Designing a minibinder against an HTH cro/C1-type domain-containing protein

Target sequence: MSISYKRLWKLLIDRDMKKKDLIEASGISTASMAKLGRGDNITTEVLLKICKALDCELEDIMEIDRG

Starting binder: SEEEDAADENLDDEPATDKTINTTFAEMEKVDPKLADIGLTIVVDGGSNKTISKVSAALAKKDPELGLTFKKLAKKAKRDAS

Predicted starting complex, target first:
Amino acid sequence: MSISYKRLWKLLIDRDMKKKDLIEASGISTASMAKLGRGDNITTEVLLKICKALDCELEDIMEIDRG
Amino acid sequence: SEEEDAADENLDDEPATDKTINTTFAEMEKVDPKLADIGLTIVVDGGSNKTISKVSAALAKKDPELGLTFKKLAKKAKRDAS
Repeated sequence: MSISYKRLWKLLIDRDMKKKDLIEASGISTASMAKLGRGDNITTEVLLKICKALDCELEDIMEIDRG
Repeated sequence: SEEEDAADENLDDEPATDKTINTTFAEMEKVDPKLADIGLTIVVDGGSNKTISKVSAALAKKDPELGLTFKKLAKKAKRDAS
């Protein structure tokens, strides 16, 4: 069981946003973006910054991968 | 103001690599924003050794230390992204 950010990447595509655009909008660090890309451990503070920038909920950017 | 809080003494679980990534991309943005954007994609998604070398060489034309530092970061991210 793990956390997947596939929803986030799809959301960025739907909004015609690049990863750079998300960094600028949310104020998260480049290191945090790199962690998101590889599925590494992310703080809830970073997740909330993303949701605030995209005006969305946590469930819109993450899901449980029940592999 | 955020640096007086948790940067130096309370959040040491962030490796030195995170600070290096942030500093390197800030410098890359100053040097060439298009190269910085390409480099971000490489670090986030992983990139081939060929693509890493091309971006590193382009950066090195303007700042040799920056090119070398990016290459190290991108190769580490490639290993971690697999």

Nothing here has been measured at the bench: the structures and all effects on binding are a model's predictions.

1. A77W is predicted to be harmful. Ala77, in binder helix 5, has no steady contact with the target, and with tryptophan there the binder cannot be placed with confidence. The large ring may be hard to accommodate in this design. The starting sequence remains the running best.

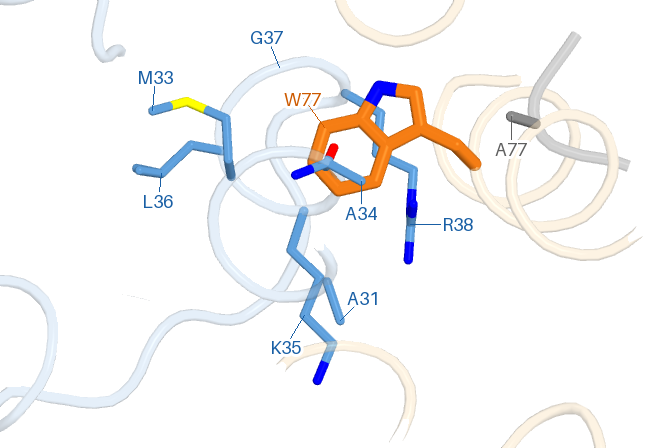
A77W laid onto the earlier pose near target Ala34, Lys35 and Arg38, with the old side chain gray, the new one orange and target residues blue. In every panel, a dashed line is a polar contact in that particular model; the text follows the consensus of the predictions, so the two can differ.

2. I21F is also predicted to be harmful. Ile21, in binder helix 2, rests against target Thr30 and Ala31, while the mutant has no reliable binding mode. Such small target residues probably bring the helices too close for an aromatic ring.

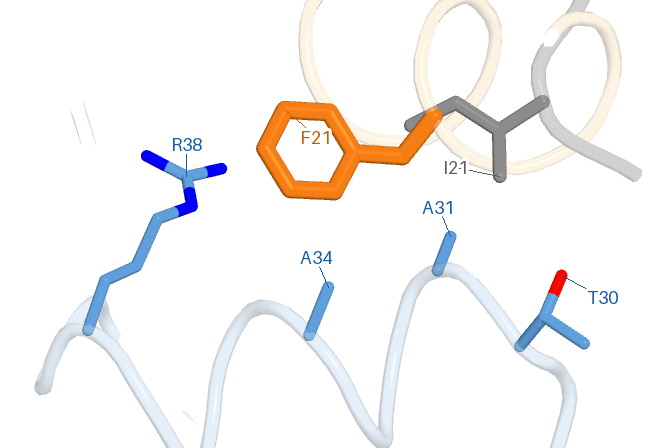
I21F with target Thr30, Ala31, Ala34 and Arg38.

3. The prediction for D37Y is harmful. Asp37, in binder helix 3, only grazes target Lys18 and Lys20, yet tyrosine leaves the docking uncertain. A negative charge near these lysines may be useful even without close contact.

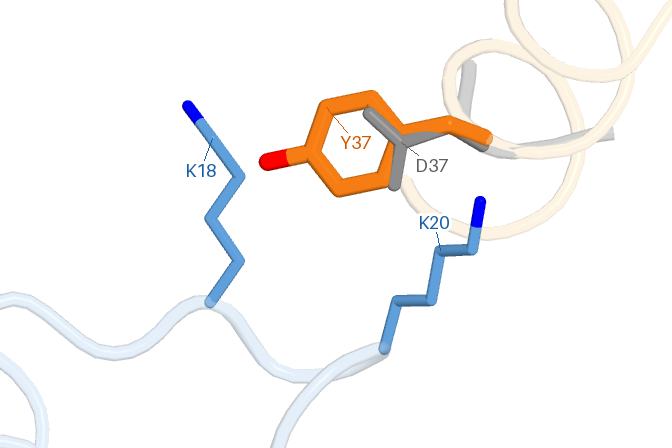
D37Y laid onto the earlier pose, beside target Lys18 and Lys20.

4. L40A comes out as harmful in the model. Leu40, in binder helix 3, lies against target Lys19, Lys20 and Ile23, and the mutant finds no convincing pose. Lysine stems offer nonpolar surface much as isoleucine does, and alanine is presumably too short to cover this patch.

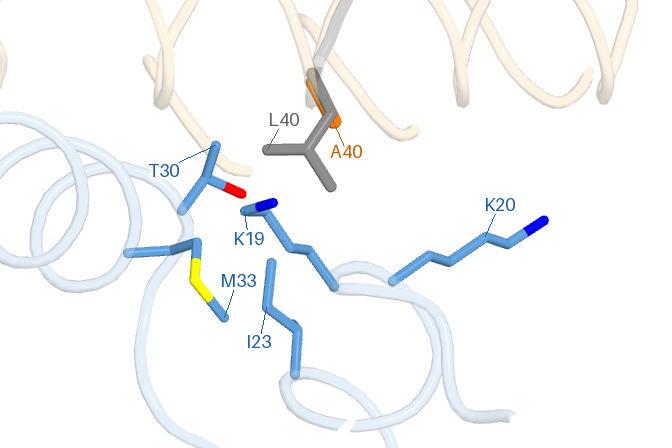
L40A laid onto the earlier pose, with target Lys19, Lys20, Ile23 and Met33.

5. D80A is predicted to be harmless, with no real gain. Asp80, in binder helix 5, just brushes target Arg38, whereas alanine settles against it. A little packing may offset a lost charge attraction. The replacement is not carried forward.

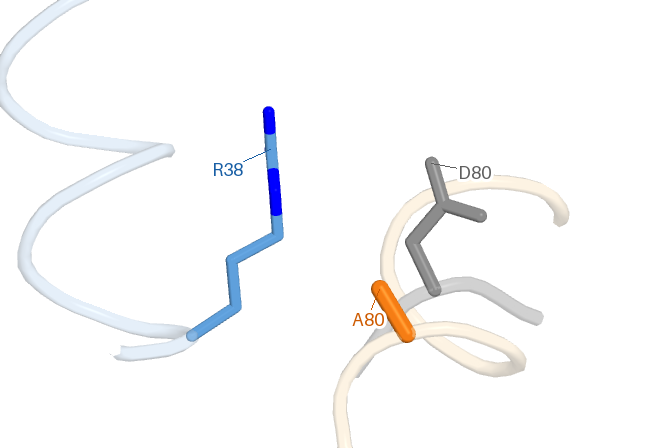
D80A beside target Arg38.

6. For V44S, the predicted effect is harmful. Val44, in binder helix 3, contacts target Lys19 and Met33, and with serine the complex is no longer well defined. A small hydroxyl side chain is likely a poor partner for methionine and the lysine stem.

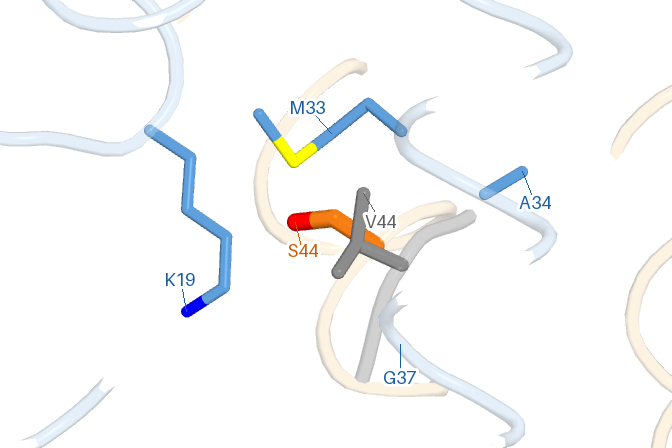
V44S laid onto the earlier pose, with target Lys19, Met33, Ala34 and Gly37.

7. V43L is predicted to be helpful. Val43, in binder helix 3, sits against target Ala34, and leucine keeps that partner. Its longer reach may fill the space over the small alanine more completely. This mutant becomes the running best.

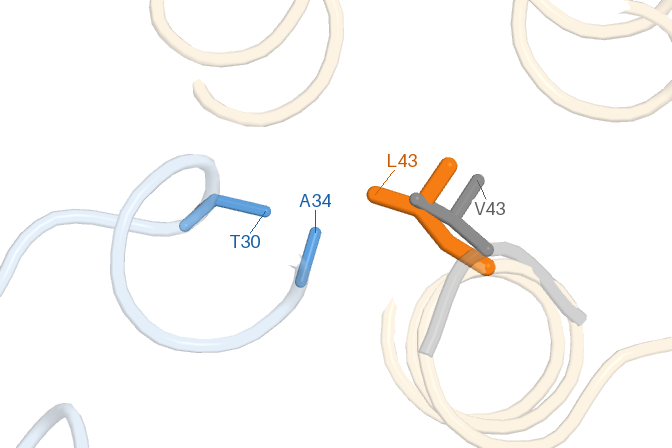
V43L with target Thr30 and Ala34.

8. Adding T41D is predicted to be helpful as well. Thr41, in binder helix 3, makes no lasting contact, but aspartate forms a salt bridge with target Lys19. That lysine already pairs with binder Asp45, so the gain plausibly comes from surrounding its charge more fully. Asp41 joins Leu43 in the running best.

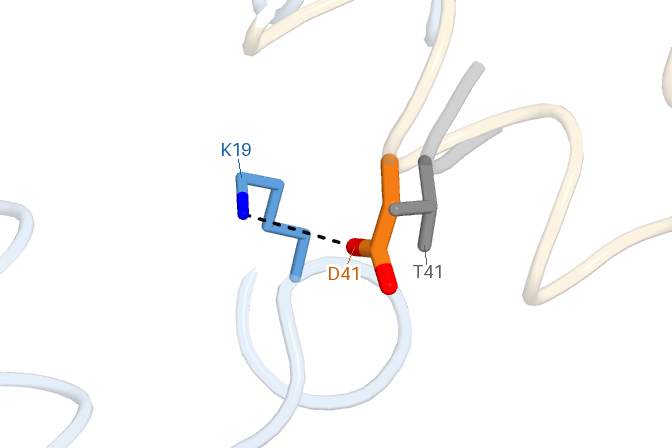
T41D beside target Lys19.

9. F25M has a harmful predicted effect. Methionine, like Phe25 in binder helix 2, leans on target Thr30, but neighboring contacts shift. Binder Asn22 gains a hydrogen bond to Thr30, binder Asp37 trades the salt bridge it now makes with target Lys18 for one with Lys20, and binder Leu43 leaves target Ala34. The rigid ring may seat the binder better than a flexible chain does, and Phe25 stays.

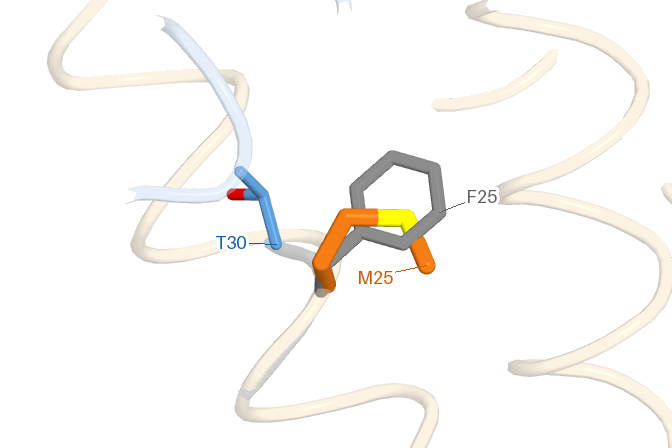
F25M beside target Thr30.

10. I21Q is predicted to be very harmful. Where binder Ile21 fits against target Thr30 and Ala31, glutamine gives no dependable pose. Taken with the phenylalanine mutant, this suggests that the site needs a side chain both compact and nonpolar.

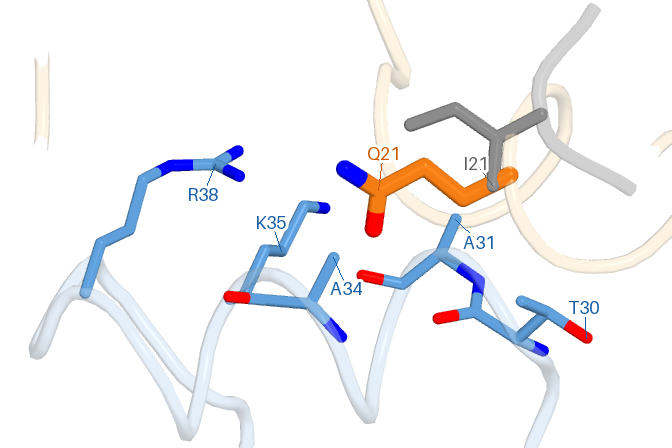
I21Q laid onto the earlier pose, with target Thr30, Ala31, Ala34, Lys35 and Arg38.

11. The model rates D37W as severely harmful. In the running best, binder Asp37 forms a salt bridge with target Lys18, and the mutant cannot be docked convincingly. Like tyrosine, tryptophan removes an acid and adds bulk beside the target's lysines, and either change could be responsible.

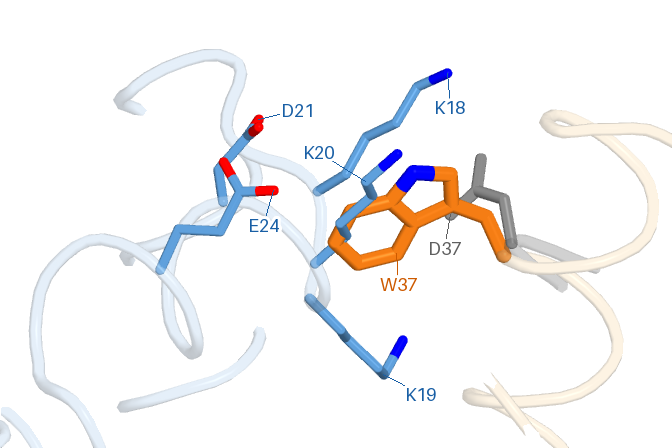
D37W laid onto the earlier pose, with target Lys18, Lys19, Lys20, Asp21 and Glu24.

12. D45N is predicted to be harmful. The salt bridge from Asp45, in binder helix 3, to target Lys19 dwindles to a glancing contact, and binder Glu29 ends up near the like charge of target Glu24. Asparagine is about the size of aspartate, so charge is probably what matters. The running best keeps Asp45.

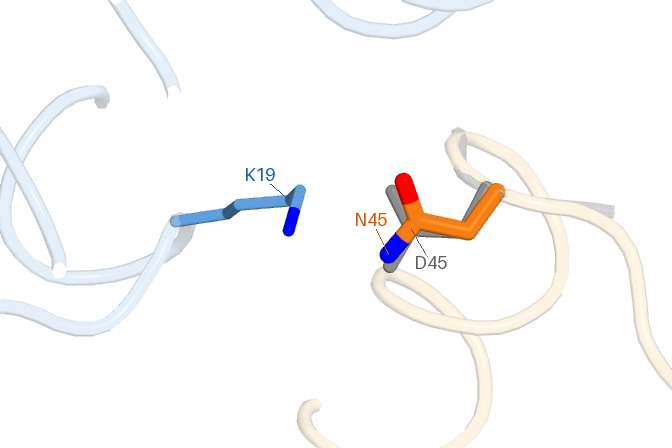
D45N beside target Lys19.

13. A77W, now made alongside Leu43 and Asp41, is predicted to be helpful. Binder Ala77 has no steady partner, but tryptophan lies across target Ala34, Lys35 and Arg38 and makes a backbone hydrogen bond with Arg38. Binder Val44 and Ala81 gain packing against target Gly37 and Arg38, respectively, while binder Leu40 gives up target Lys20 and Ile23. The same replacement is harmful in the first mutant, so its value depends on the background. Perhaps V43L+T41D steadies the binder in a position that suits the ring, though neither can be credited alone. Trp77 is carried forward.

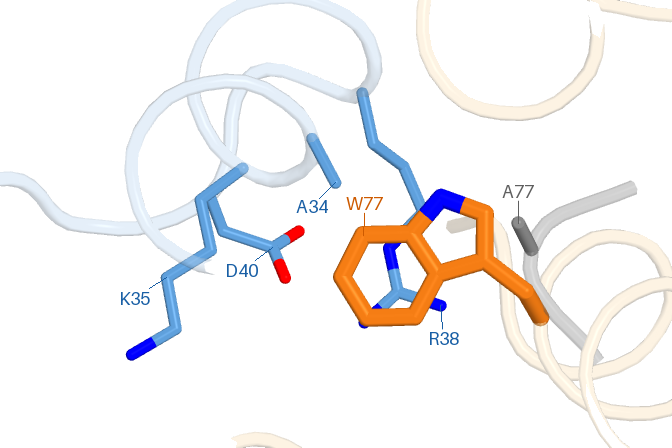
A77W with target Ala34, Lys35, Arg38 and Asp40.

14. With I21Y, the prediction is strongly harmful. Binder Ile21 nestles against target Thr30 and Ala31, whereas tyrosine holds no stable contact with the target. As with phenylalanine and glutamine, the likely trouble is that a longer side chain cannot reproduce isoleucine's close nonpolar fit.

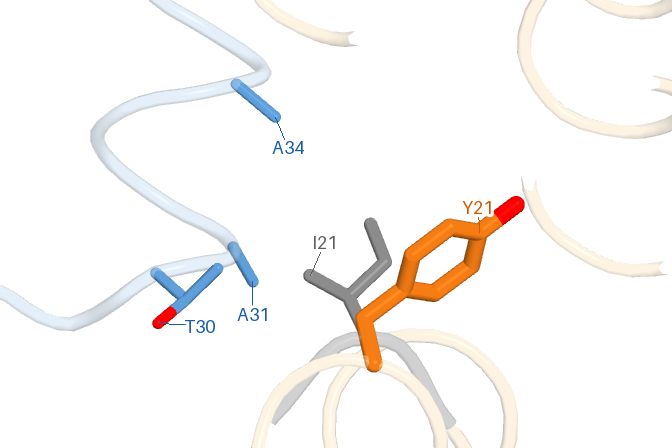
I21Y with target Thr30, Ala31 and Ala34.

15. D18K is predicted to be very harmful. Asp18, in binder helix 2, touches target Ala31 and forms a salt bridge with target Lys35, and the mutant has no trustworthy placement. Reversing the charge presumably turns that attraction into repulsion.

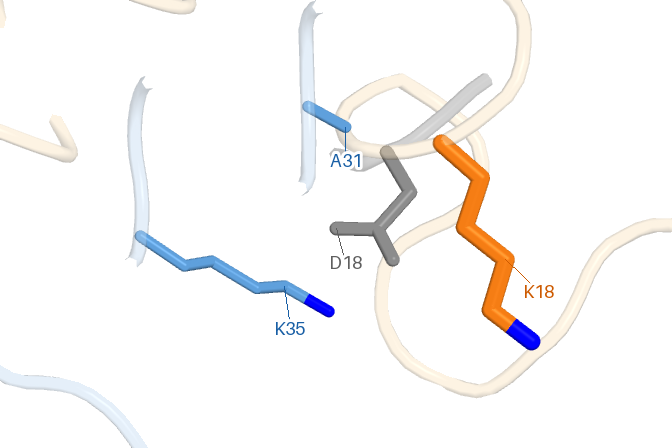
D18K laid onto the earlier pose, with target Ala31 and Lys35.

16. N22A, too, is computed to be highly harmful. Asn22, in binder helix 2, hydrogen bonds to the backbone of target Thr30 and Ala31, and with alanine the binder's position becomes uncertain. A methyl group cannot make these directional bonds, which probably hold the helices in register.

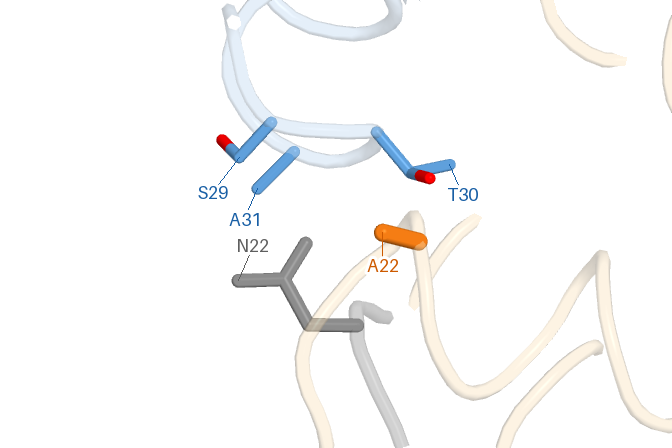
N22A laid onto the earlier pose, with target Ser29, Thr30 and Ala31.

17. A7M is predicted to be harmless, leaving things about as they are. Neither alanine nor methionine at this site in binder helix 1 makes steady contact with the target, which likely explains the indifference. The running best keeps Ala7.

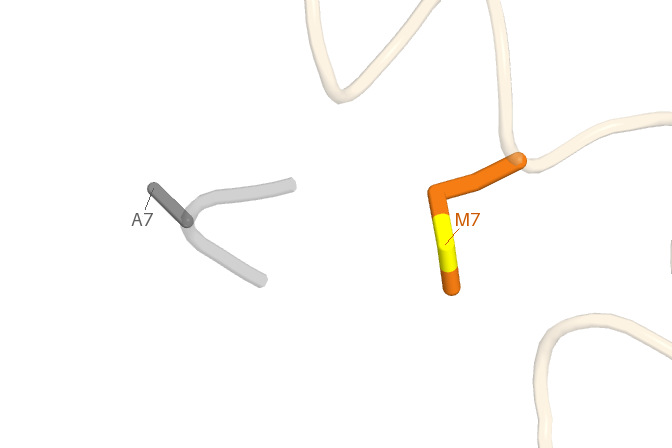
A7M with the old binder laid onto the new pose and no target residue near enough to draw.

The best design overall carries T41D+V43L+A77W. It is predicted to be far better than the start, and its interface is modelled with confidence.

Final binder: SEEEDAADENLDDEPATDKTINTTFAEMEKVDPKLADIGLDILVDGGSNKTISKVSAALAKKDPELGLTFKKLAKKWKRDAS

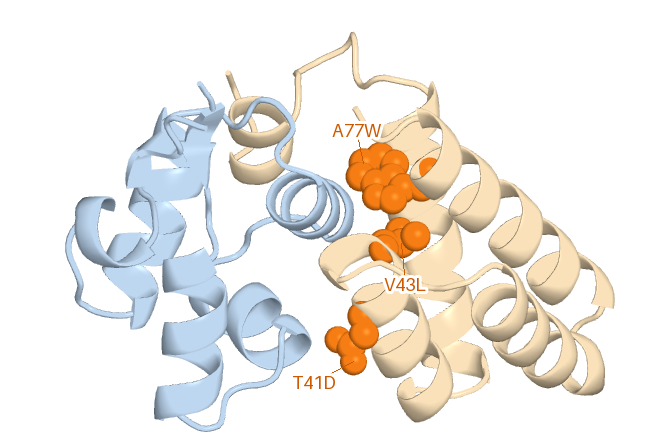
The whole final complex, with the target pale blue, the binder pale orange and the side chains of T41D+V43L+A77W as orange spheres.

The predictions favor a binder that covers the target's surface from Thr30 to Arg38 with well-fitted nonpolar side chains and meets the surrounding lysines with acids. In binder helix 2, that means compact Ile21 against target Thr30 and Ala31, Asn22 bonding to their backbone, and aromatic Phe25 over Thr30. Binder helix 3 needs aliphatic bulk, with Leu40 and Val44 on target Lys19 and Met33, Val44 also reaching target Trp9 and Gly37, and Leu43 over target Ala34. With Asp41 and Leu43 in place, binder Trp77 extends the packing to target Arg38, which binder Ala81 also touches.

The favored acids pair binder Asp18 with target Lys35, binder Glu29 with target Lys20 (a pairing no mutant tests), and binder Asp41 and Asp45 with target Lys19. Binder Asp37 is also preferred over aromatic residues, although it is not among the final contacts. The predictions argue against neutralizing binder Asp45 or reversing the charge of Asp18, putting a ring or a long polar chain at position 21, exchanging Phe25 for methionine, shrinking Leu40 or Val44, and removing the amide of Asn22.